The target is a zinc finger Ogr/Delta-type domain-containing protein from Leptolyngbya sp. 'hensonii'. The site on it is built mostly from helices and loops, with tyrosines and histidines lying beside positively charged arginines and lysines.

Target sequence: MCPYCGAVAIVDDGNKVYQTTAHGPMWICANYPDCDAYVGAHPDGKPLGTLANAELRRLRQQVHKAFNPIWKDGALSRGEAYGWLAAAMGLNRQTAHIGQFDVEQCKQALEICQEKNANP

The starting design is a helical minibinder of 87 residues: NKIEEFLREFEEFKKEILEMVKNGEDPSEELYYLHMKFDEMMRFLDEEGKILESKGLRRELRELRRVREEIISKMPRLFREILRASS

Predicted structure:
């Protein structure tokens, strides 16, 4: 269910968000666009993460921007970097999925990644 | 340029996702990231379209809309390829 307004989340073909019927499945709050929460889906309809409004989507983008250099420019593989981030946040590797992070987890992850980039 | 960077990264992650699917691995995080970059690009194109429209730059607006449709088409193609790789 939508964590912002309590409405159901529905599977849509992306028309509400992108004005196209060709995108493929995604999960959108039934109150979109008044509630602007959505998340992508697998082709079979499983959500890729939790519903996110514009604020949370922006924070998740910021986390990826800070996180990516750790494996793109560093000694860690992408998988190792996720393992490192999970440990630093006190999370299991399985739950260190940025698409699952809430606002507070994004802020925590962002600080951790920024500190790592400053002290490689 | 942002469009070229997106296209490069899209192809890179598409290859990784398809390989993961073929190997029975869960591509959720990688596909999440790719869709996030797609969403970011769509918002960028929509904002650029507003600027071009406000300036009356009709040829540029038509070209931007063509690029937008090309980028949108990548998602259903990716989904079809994922389904094919998982069967």
């Amino acid at each position: 269910m939508c964590p912002y307004c309590g409405a159901v989340a529905i599977v849509d073909d992306g028309n509400k968000v992108y004005q196209t019927t060709a995108h493929g499945p995604m999960w959108i709050c039934a109150n979109y666009p008044d509630c602007d929460a959505y998340v992508g889906a697998h082709p079979d309809g499983k959500p890729l993460g939790t519903l996110a409004n514009a604020e949370l989507r922006r924070l998740r983008q910021q986390v990826h921007k800070a996180f990516n250099p750790i494996w793109k420019d560093g000694a860690l593989s992408r998988g190792e970097a996720y393992g490192w981030l999970a440990a630093a946040m006190g999370l299991n590797r399985q739950t260190a999925h940025i698409g699952q992070f809430d606002v507070e987890q994004c802020k925590q992850a962002l600080e951790i990644c920024q500190e790592k980039n400053a002290n490689p | 340029n942002k469009i070229e960077e997106f296209l490069r990264e899209f192809e890179e992650f598409k290859k990784e996702i398809l390989e993961m699917v073929k190997n029975g691995e869960d591509p959720s995080e990688e596909l999440y990231y790719l869709h996030m970059k797609f969403d970011e690009m769509m918002r960028f194109l929509d904002e650029e379209g507003k600027i071009l429209e406000s300036k009356g730059l009709r040829r540029e607006l038509r070209e931007l809309r063509r690029v937008r449709e090309e980028i949108i088409s990548k998602m259903p193609r990716l989904f079809r390829e994922i389904l094919r790789a998982s069967s």

Every structure and binding effect here is computed, and nothing has been measured. Each variant mutates the best binder so far, called the parent, and is compared with it.

On the binder's second helix, Glu29 hydrogen-bonds to target His64, Tyr82 and His97, while Glu30 forms a salt bridge with target Arg78. Would skipping Glu29Tyr/Glu30Ala mean missing a better binder?

Prediction: No, binding declines. Tyr29 rests against target Arg78 and Tyr82, but the hydrogen bonds are gone and Ala30 makes no lasting contact. Losing those polar interactions probably hurts, though the two mutations can't be judged separately.

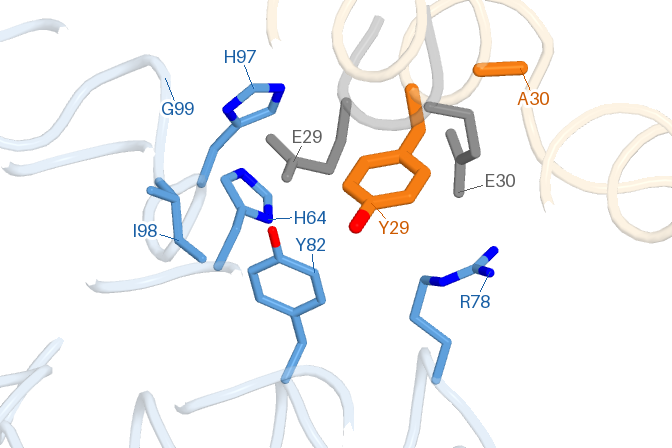
Glu29Tyr/Glu30Ala near target His64, Arg78, Tyr82 and His97, with old side chains in gray, new ones in orange and target residues in blue. Each close-up shows one of several predicted models, with close polar atoms joined by dashes; the discussion ignores those that don't recur across predictions.

Binder Glu40, on the second helix, grazes target Gln61, and binder Arg68, on the third, hydrogen-bonds to the backbone of target Tyr18. Would Glu40Tyr/Arg68Ile tighten or loosen the grip?

Prediction: Loosen it considerably. The variant can't be placed reliably on the target, so its contacts are unknown. An isoleucine side chain cannot supply arginine's hydrogen bond, but either mutation could be responsible.

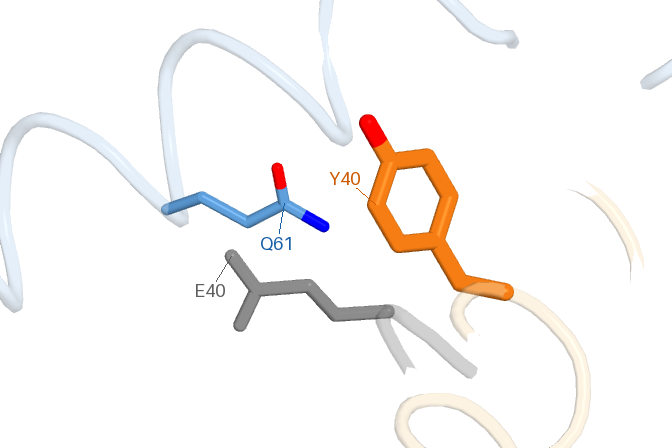
Glu40Tyr beside target Gln61, with the variant overlaid on the parent's pose.

Phe79, on the binder's third helix, lies against target Gly24, Pro25 and Pro43, while binder Glu29 bonds to target His64, Tyr82 and His97. After Glu29Gln/Phe79Arg, how well does the design bind?

Prediction: Probably about as well as before. Gln29 keeps the bond to target Tyr82. Arg79 covers the same loop residues and adds a hydrogen bond to the backbone of target His23, so its long side chain may stand in for the ring.

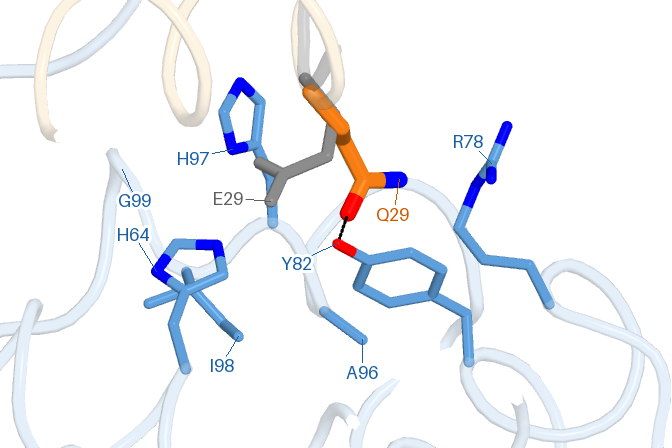
Glu29Gln among target His64, Tyr82 and His97.

Phe79Thr puts a small polar side chain where the binder's ring meets target Gly24, Pro25 and Pro43. Would leaving it out cost us a better binder?

Prediction: No, it binds about the same. Thr79 touches only target Pro43, which suggests that broad coverage of these loops adds little.

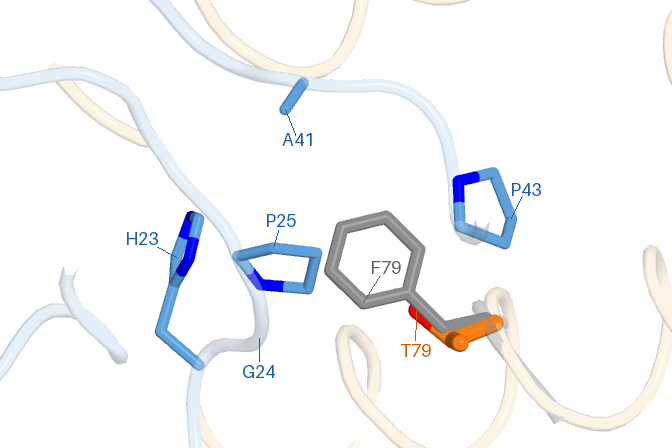
Phe79Thr beside target Gly24, Pro25 and Pro43.

Binder Glu30 leans on target Arg78 and pairs with its charge. Would Glu30Gln strengthen or weaken the hold?

Prediction: Likely neither. Neutral Gln30 only brushes that arginine, and binder Glu29 loses its hydrogen bond to target His97. The salt bridge seems dispensable, as charge pairs exposed to water often are.

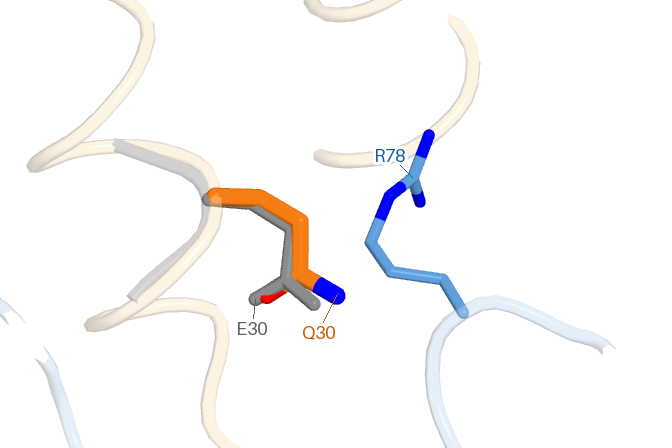
Glu30Gln next to target Arg78.

Ser28, at the start of the binder's second helix, hydrogen-bonds to target His42. How does binding fare after Ser28His?

Prediction: Probably much as before. His28 keeps that bond, adds one to the backbone of target Leu48 and nestles against both residues. Binder Glu29 loses its bond to target Tyr82, however, so gains and losses may cancel.

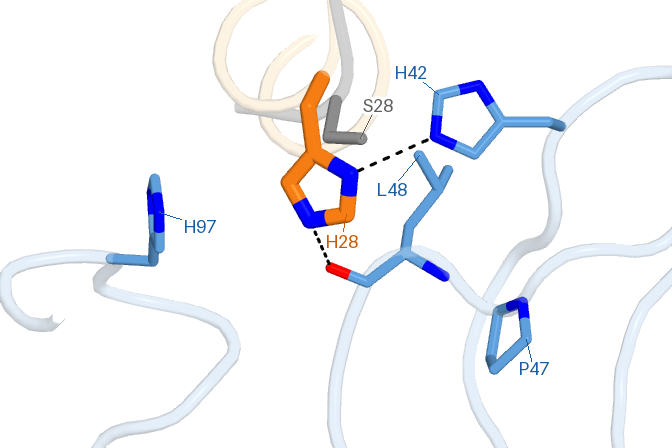
Ser28His with target His42, Pro47, Leu48 and His97.

On the binder's first helix, Glu9 makes a salt bridge with target Lys72. If I drop Glu9Leu from the panel, do I miss an improvement?

Prediction: No, binding is about the same. Leu9 finds no stable partner on the target, while binder Glu40 settles against target Gln61. This charge pair also appears to contribute little.

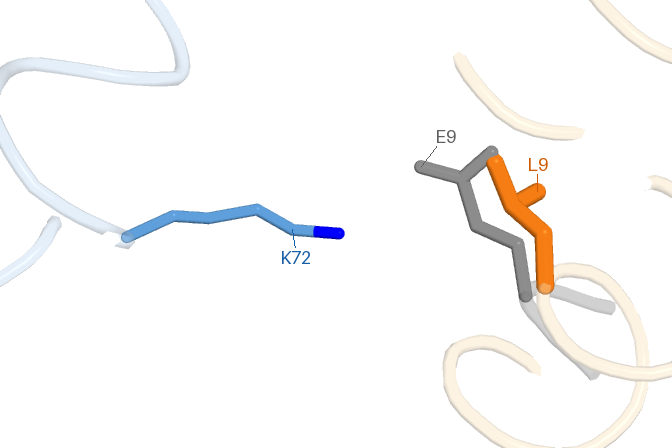
Glu9Leu near target Lys72.

Asp39, on the binder's second helix, sits against target Tyr18 and Tyr38 and hydrogen-bonds to both. Would Asp39Glu tighten or loosen the grip?

Prediction: Loosen it. Glu39 gains salt bridges to target Arg57 and Arg58 but lets go of target Tyr18. Binder His35 and Arg43 also lose their bonds to target His23 and Tyr38, respectively. The extra carbon probably disturbs a closely fitted network, and the new charge pairs don't make up for it.

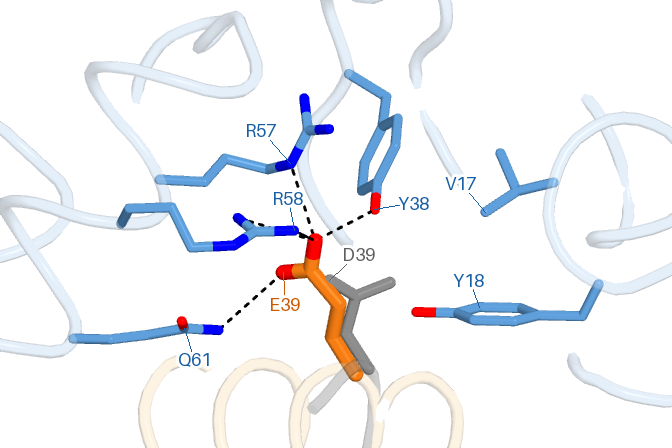
Asp39Glu among target Tyr18, Tyr38, Arg57 and Arg58.

Binder Glu16, on the first helix, pairs with target Arg78. Binder Arg43, on the second, bonds to target Tyr38 near the like charge of target Arg57. How well does Glu16Asp/Arg43Tyr bind?

Prediction: Probably about as well as the parent. Asp16 pairs with target Lys72 instead, and Tyr43 holds no persistent contact. Relief from charge repulsion may offset the lost hydrogen bond.

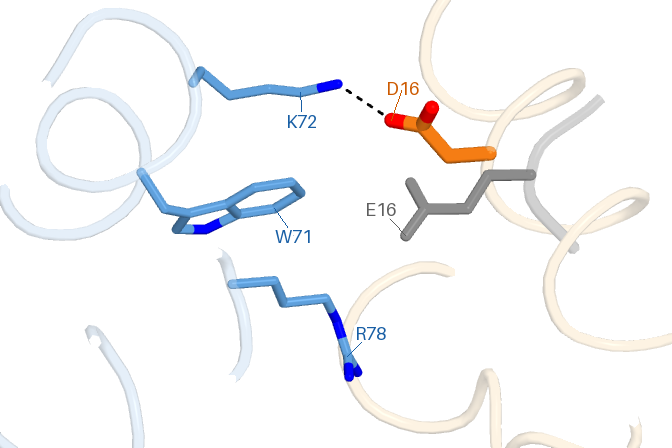
Glu16Asp with target Trp71, Lys72 and Arg78.

Tyr33, on the binder's second helix, rests on target His64 and hydrogen-bonds to target Asn68. Would passing over Tyr33Asp mean overlooking a better binder?

Prediction: No, it binds about equally well. The much smaller Asp33 preserves both interactions, suggesting that this position doesn't require an aromatic ring.

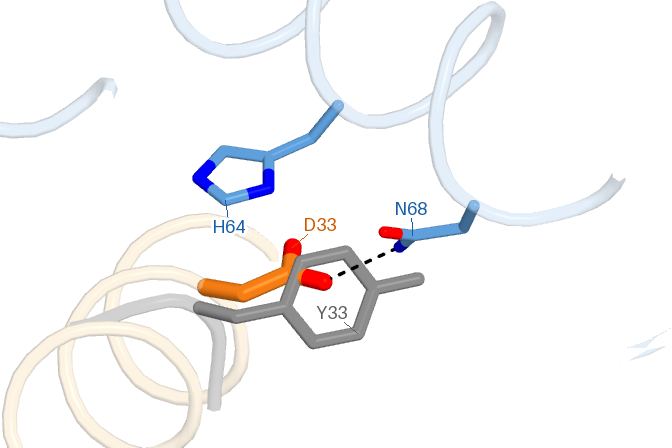
Tyr33Asp beside target His64 and Asn68.

Glu29Gln, this time alone, removes the charge from the binder side chain that bonds to target His64, Tyr82 and His97. Does it strengthen or weaken the hold?

Prediction: Neither, most likely. Gln29 stays against target Tyr82 and His97 but now bonds to the backbone of target Ala96 and Ile98. An amide can donate hydrogen bonds as well as accept them, and the exchange looks roughly even.

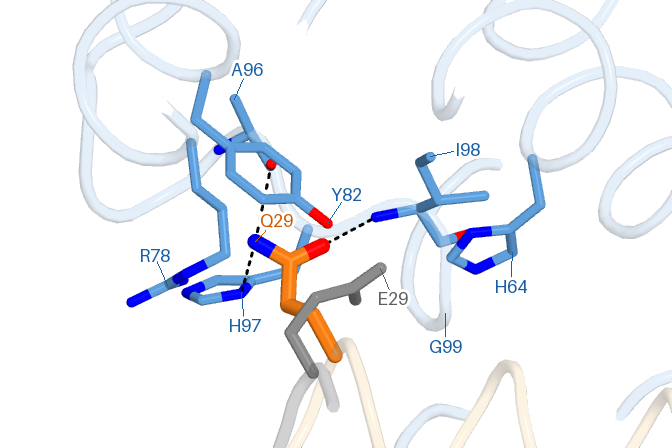
Glu29Gln with target Tyr82, Ala96, His97 and Ile98.

Pro27, in the loop before the binder's second helix, touches target His42, and nearby Glu29 has its bonds to target His64, Tyr82 and His97. After Pro27His/Glu29Trp, how well does the design bind?

Prediction: Probably less well. His27 hardly reaches target His42, while Trp29 spreads across target His64, Phe67, Tyr82, His97 and Ile98 without hydrogen-bonding. As with Tyr29, bulk may be a poor substitute for polar bonds, although losing the rigid proline could matter too.

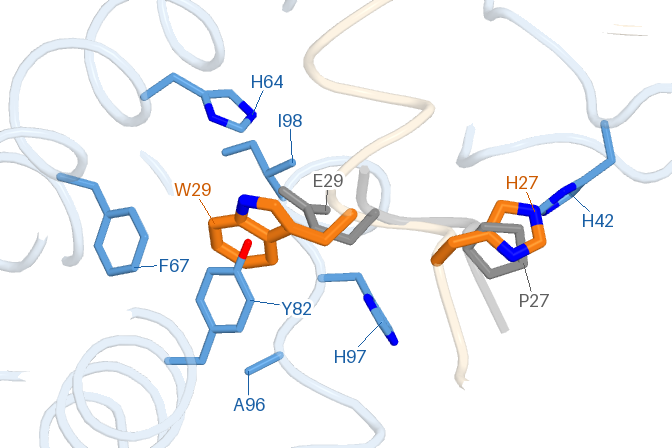
Pro27His/Glu29Trp near target His42, His64, Phe67, Tyr82 and His97.

The parent is still the starting design, whose Met36 lies midway along the second helix against target Gln61 and His64. Glu29Gln/Met36Leu changes it together with the glutamate that bonds to target His64, Tyr82 and His97. Would dropping this variant mean missing a better binder?

Prediction: Yes, it binds better, and it becomes the parent. Gln29 again bonds to the backbone of target Ala96 and Ile98, and Leu36 fits against target Arg57, Arg60 and Gln61. Since Glu29Gln alone changes little, the leucine probably makes the difference, though it may depend on its partner. Leucine favors helices and is less flexible than methionine, which could suit the nonpolar stems of these long target side chains.

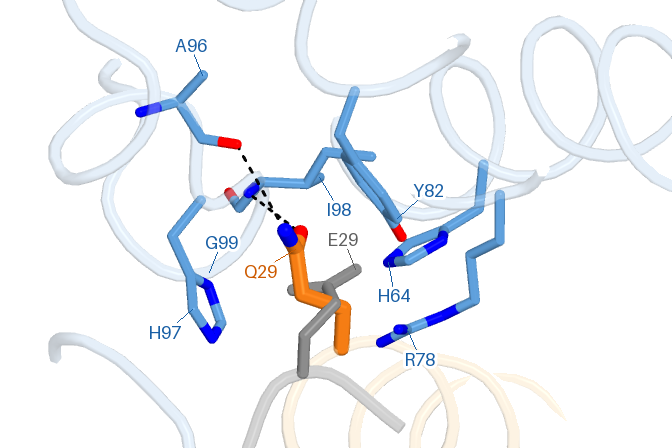
Glu29Gln, from Glu29Gln/Met36Leu, among target Tyr82, Ala96, His97 and Ile98.

In this parent, Phe13 on the first helix contacts target Asn68 and Lys72, and Ile72 on the third contacts target Thr20. Would Phe13Met/Ile72Glu tighten or loosen the grip?

Prediction: Loosen it. Both new side chains only skim those partners, and binder His35 trades its bond to target His23 for bonds to target Tyr18 and the Gly40 backbone. Putting a charge in place of isoleucine's nonpolar contact is a plausible cause, but neither mutation is tested alone.

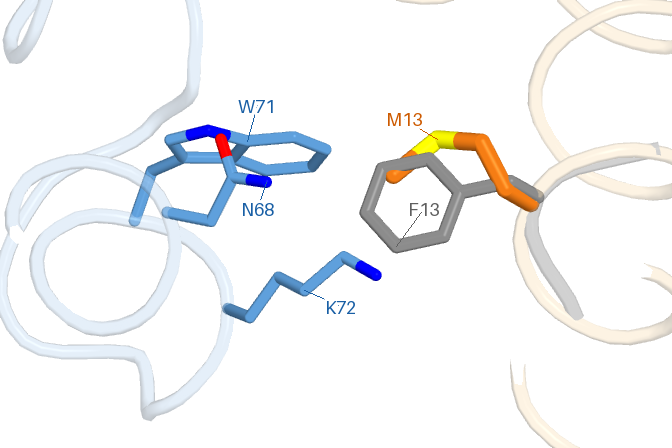
Phe13Met beside target Asn68, Trp71 and Lys72.

On the second helix, binder Phe38 lies against target Tyr18 and His23. Its neighbor Asp39 bonds to target Tyr18 and Tyr38 and now also pairs with target Arg57. How does binding fare after Phe38Met/Asp39Met?

Prediction: Probably far worse. Met38 scarcely reaches the ring's former partners, and Met39 touches target Tyr38 and Arg57 with no polar bonds. Losing aromatic packing and hydrogen bonding together around target Tyr18 likely explains the size of the drop.

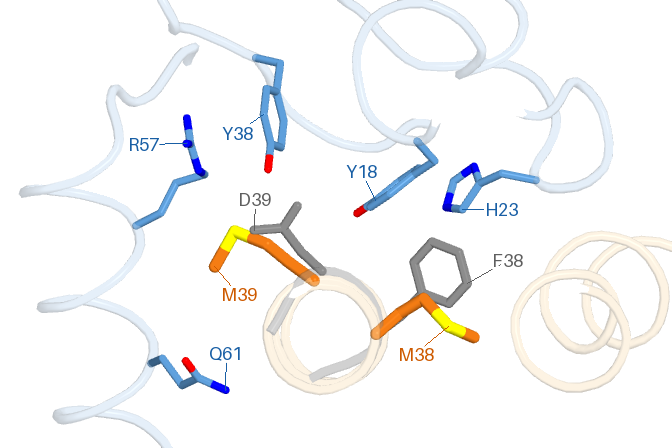
Phe38Met/Asp39Met with target Tyr18, His23, Tyr38 and Arg57.

His35, also on the binder's second helix, hydrogen-bonds to target His23 and sits over target Gly40. If I set His35Tyr aside, do I lose a better binder?

Prediction: No, binding weakens. Tyr35 bonds to target Tyr18 instead and touches target Tyr38, Val39 and Gly40, while binder Tyr32 loses contact with that valine. The larger ring may crowd a space that fits histidine well.

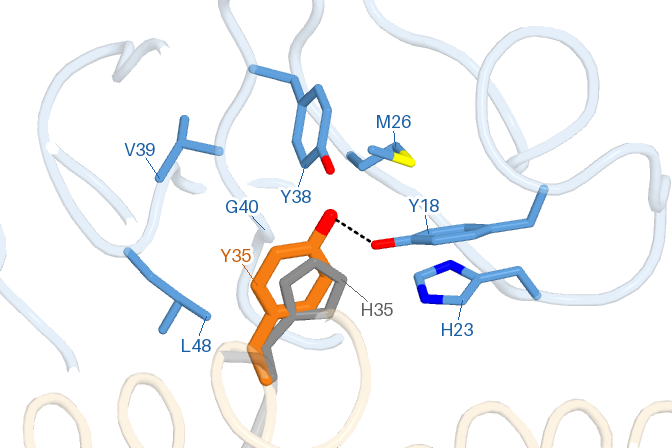
His35Tyr among target Tyr18, His23, Tyr38, Val39 and Gly40.

Binder Gln29 bonds to the backbone of target Ala96 and Ile98, and binder Phe38 meets target Tyr18 and His23. Would Gln29Trp/Phe38Val strengthen or weaken the hold?

Prediction: Weaken it greatly. No trustworthy bound arrangement emerges, so contacts can't explain the result. It does echo the earlier variants that put a ring at binder position 29 or removed one at 38, each alongside another mutation.

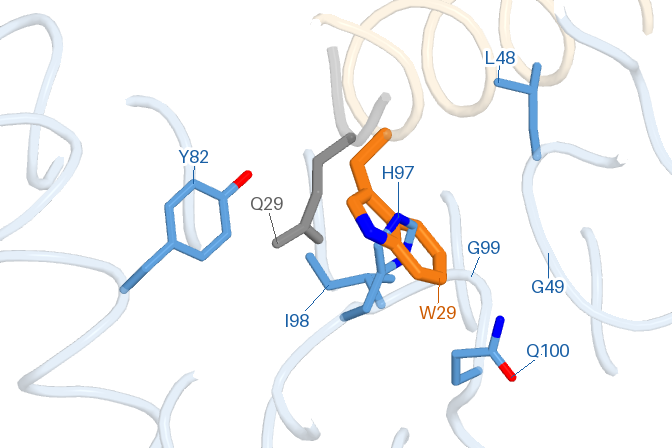
Gln29Trp near target Tyr82, His97 and Ile98, with the variant overlaid on the parent's pose.

Phe13Leu replaces the first-helix ring that rests on target Asn68 and Lys72. How well does this binder bind?

Prediction: Probably better than before, so it becomes the parent. Leu13 itself only grazes target Lys72, but binder Tyr33 gains packing against target Gln61, and binder Arg43 against target Tyr38. Leucine's own contacts don't explain the gain. Its compact, branched shape may let the second helix seat more snugly.

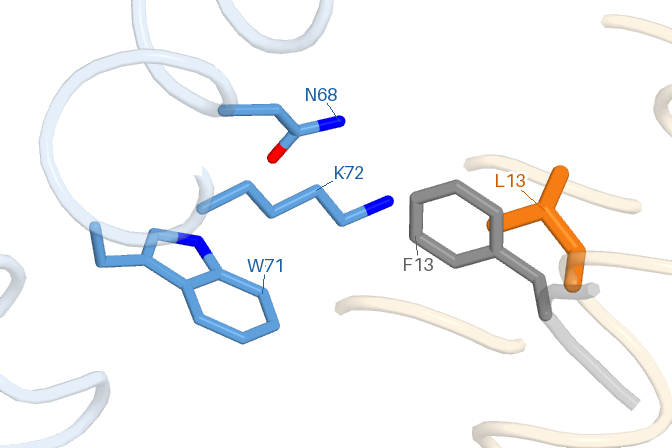
Phe13Leu beside target Asn68, Trp71 and Lys72.

Binder Tyr33 now lies against target Gln61 and His64, and Tyr33Phe removes its hydroxyl. Would skipping it mean missing a better binder?

Prediction: No, it binds about the same, and the parent keeps its tyrosine. Phe33 retains both contacts and adds target Lys65, so the hydroxyl seems unimportant.

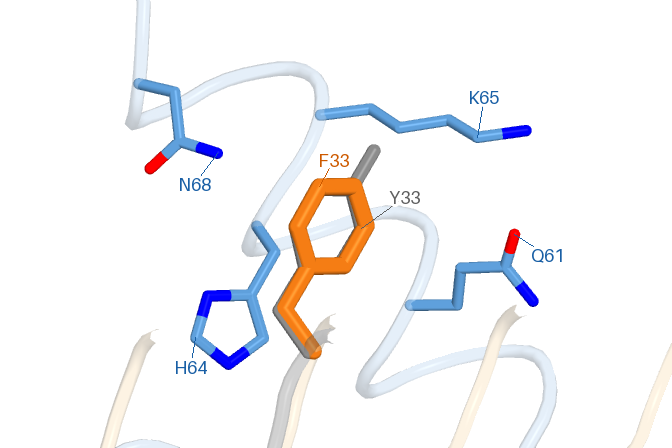
Tyr33Phe with target Gln61, His64, Lys65 and Asn68.

The best design overall carries Phe13Leu/Glu29Gln/Met36Leu. It is predicted to bind far better than the starting design, and its interface is modelled with confidence.

Final sequence: NKIEEFLREFEELKKEILEMVKNGEDPSQELYYLHLKFDEMMRFLDEEGKILESKGLRRELRELRRVREEIISKMPRLFREILRASS

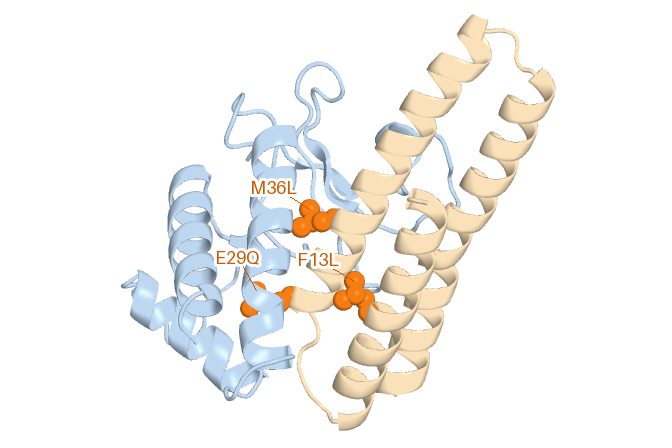
The whole final complex, with the target in pale blue, the binder in pale orange and the side chains of Phe13Leu/Glu29Gln/Met36Leu as orange spheres.

So what does this target want? The predictions favor an interface carried by the binder's second helix, with His35 bonding to target His23, a short acidic Asp39 bridging target Tyr18 and Tyr38, and a nonpolar Leu36 against target Arg57, Arg60 and Gln61. Paired mutations also point toward an aromatic ring at binder position 38 and a hydrogen-bonding glutamate or glutamine at 29. On the supporting helices, leucine is favored over phenylalanine at 13, and binder Arg68 and Ile72 seem worth keeping, though each is changed only in a pair.

Binder positions 9, 16, 28, 30, 33, 43 and 79 tolerate the substitutions tried with little predicted effect. The changes to avoid are lengthening Asp39, enlarging His35 to tyrosine and, less certainly, putting a bulky ring at 29 or removing the one at 38. Although the site is rich in positive charge, the predictions favor close fit and well-placed hydrogen bonds over extra salt bridges.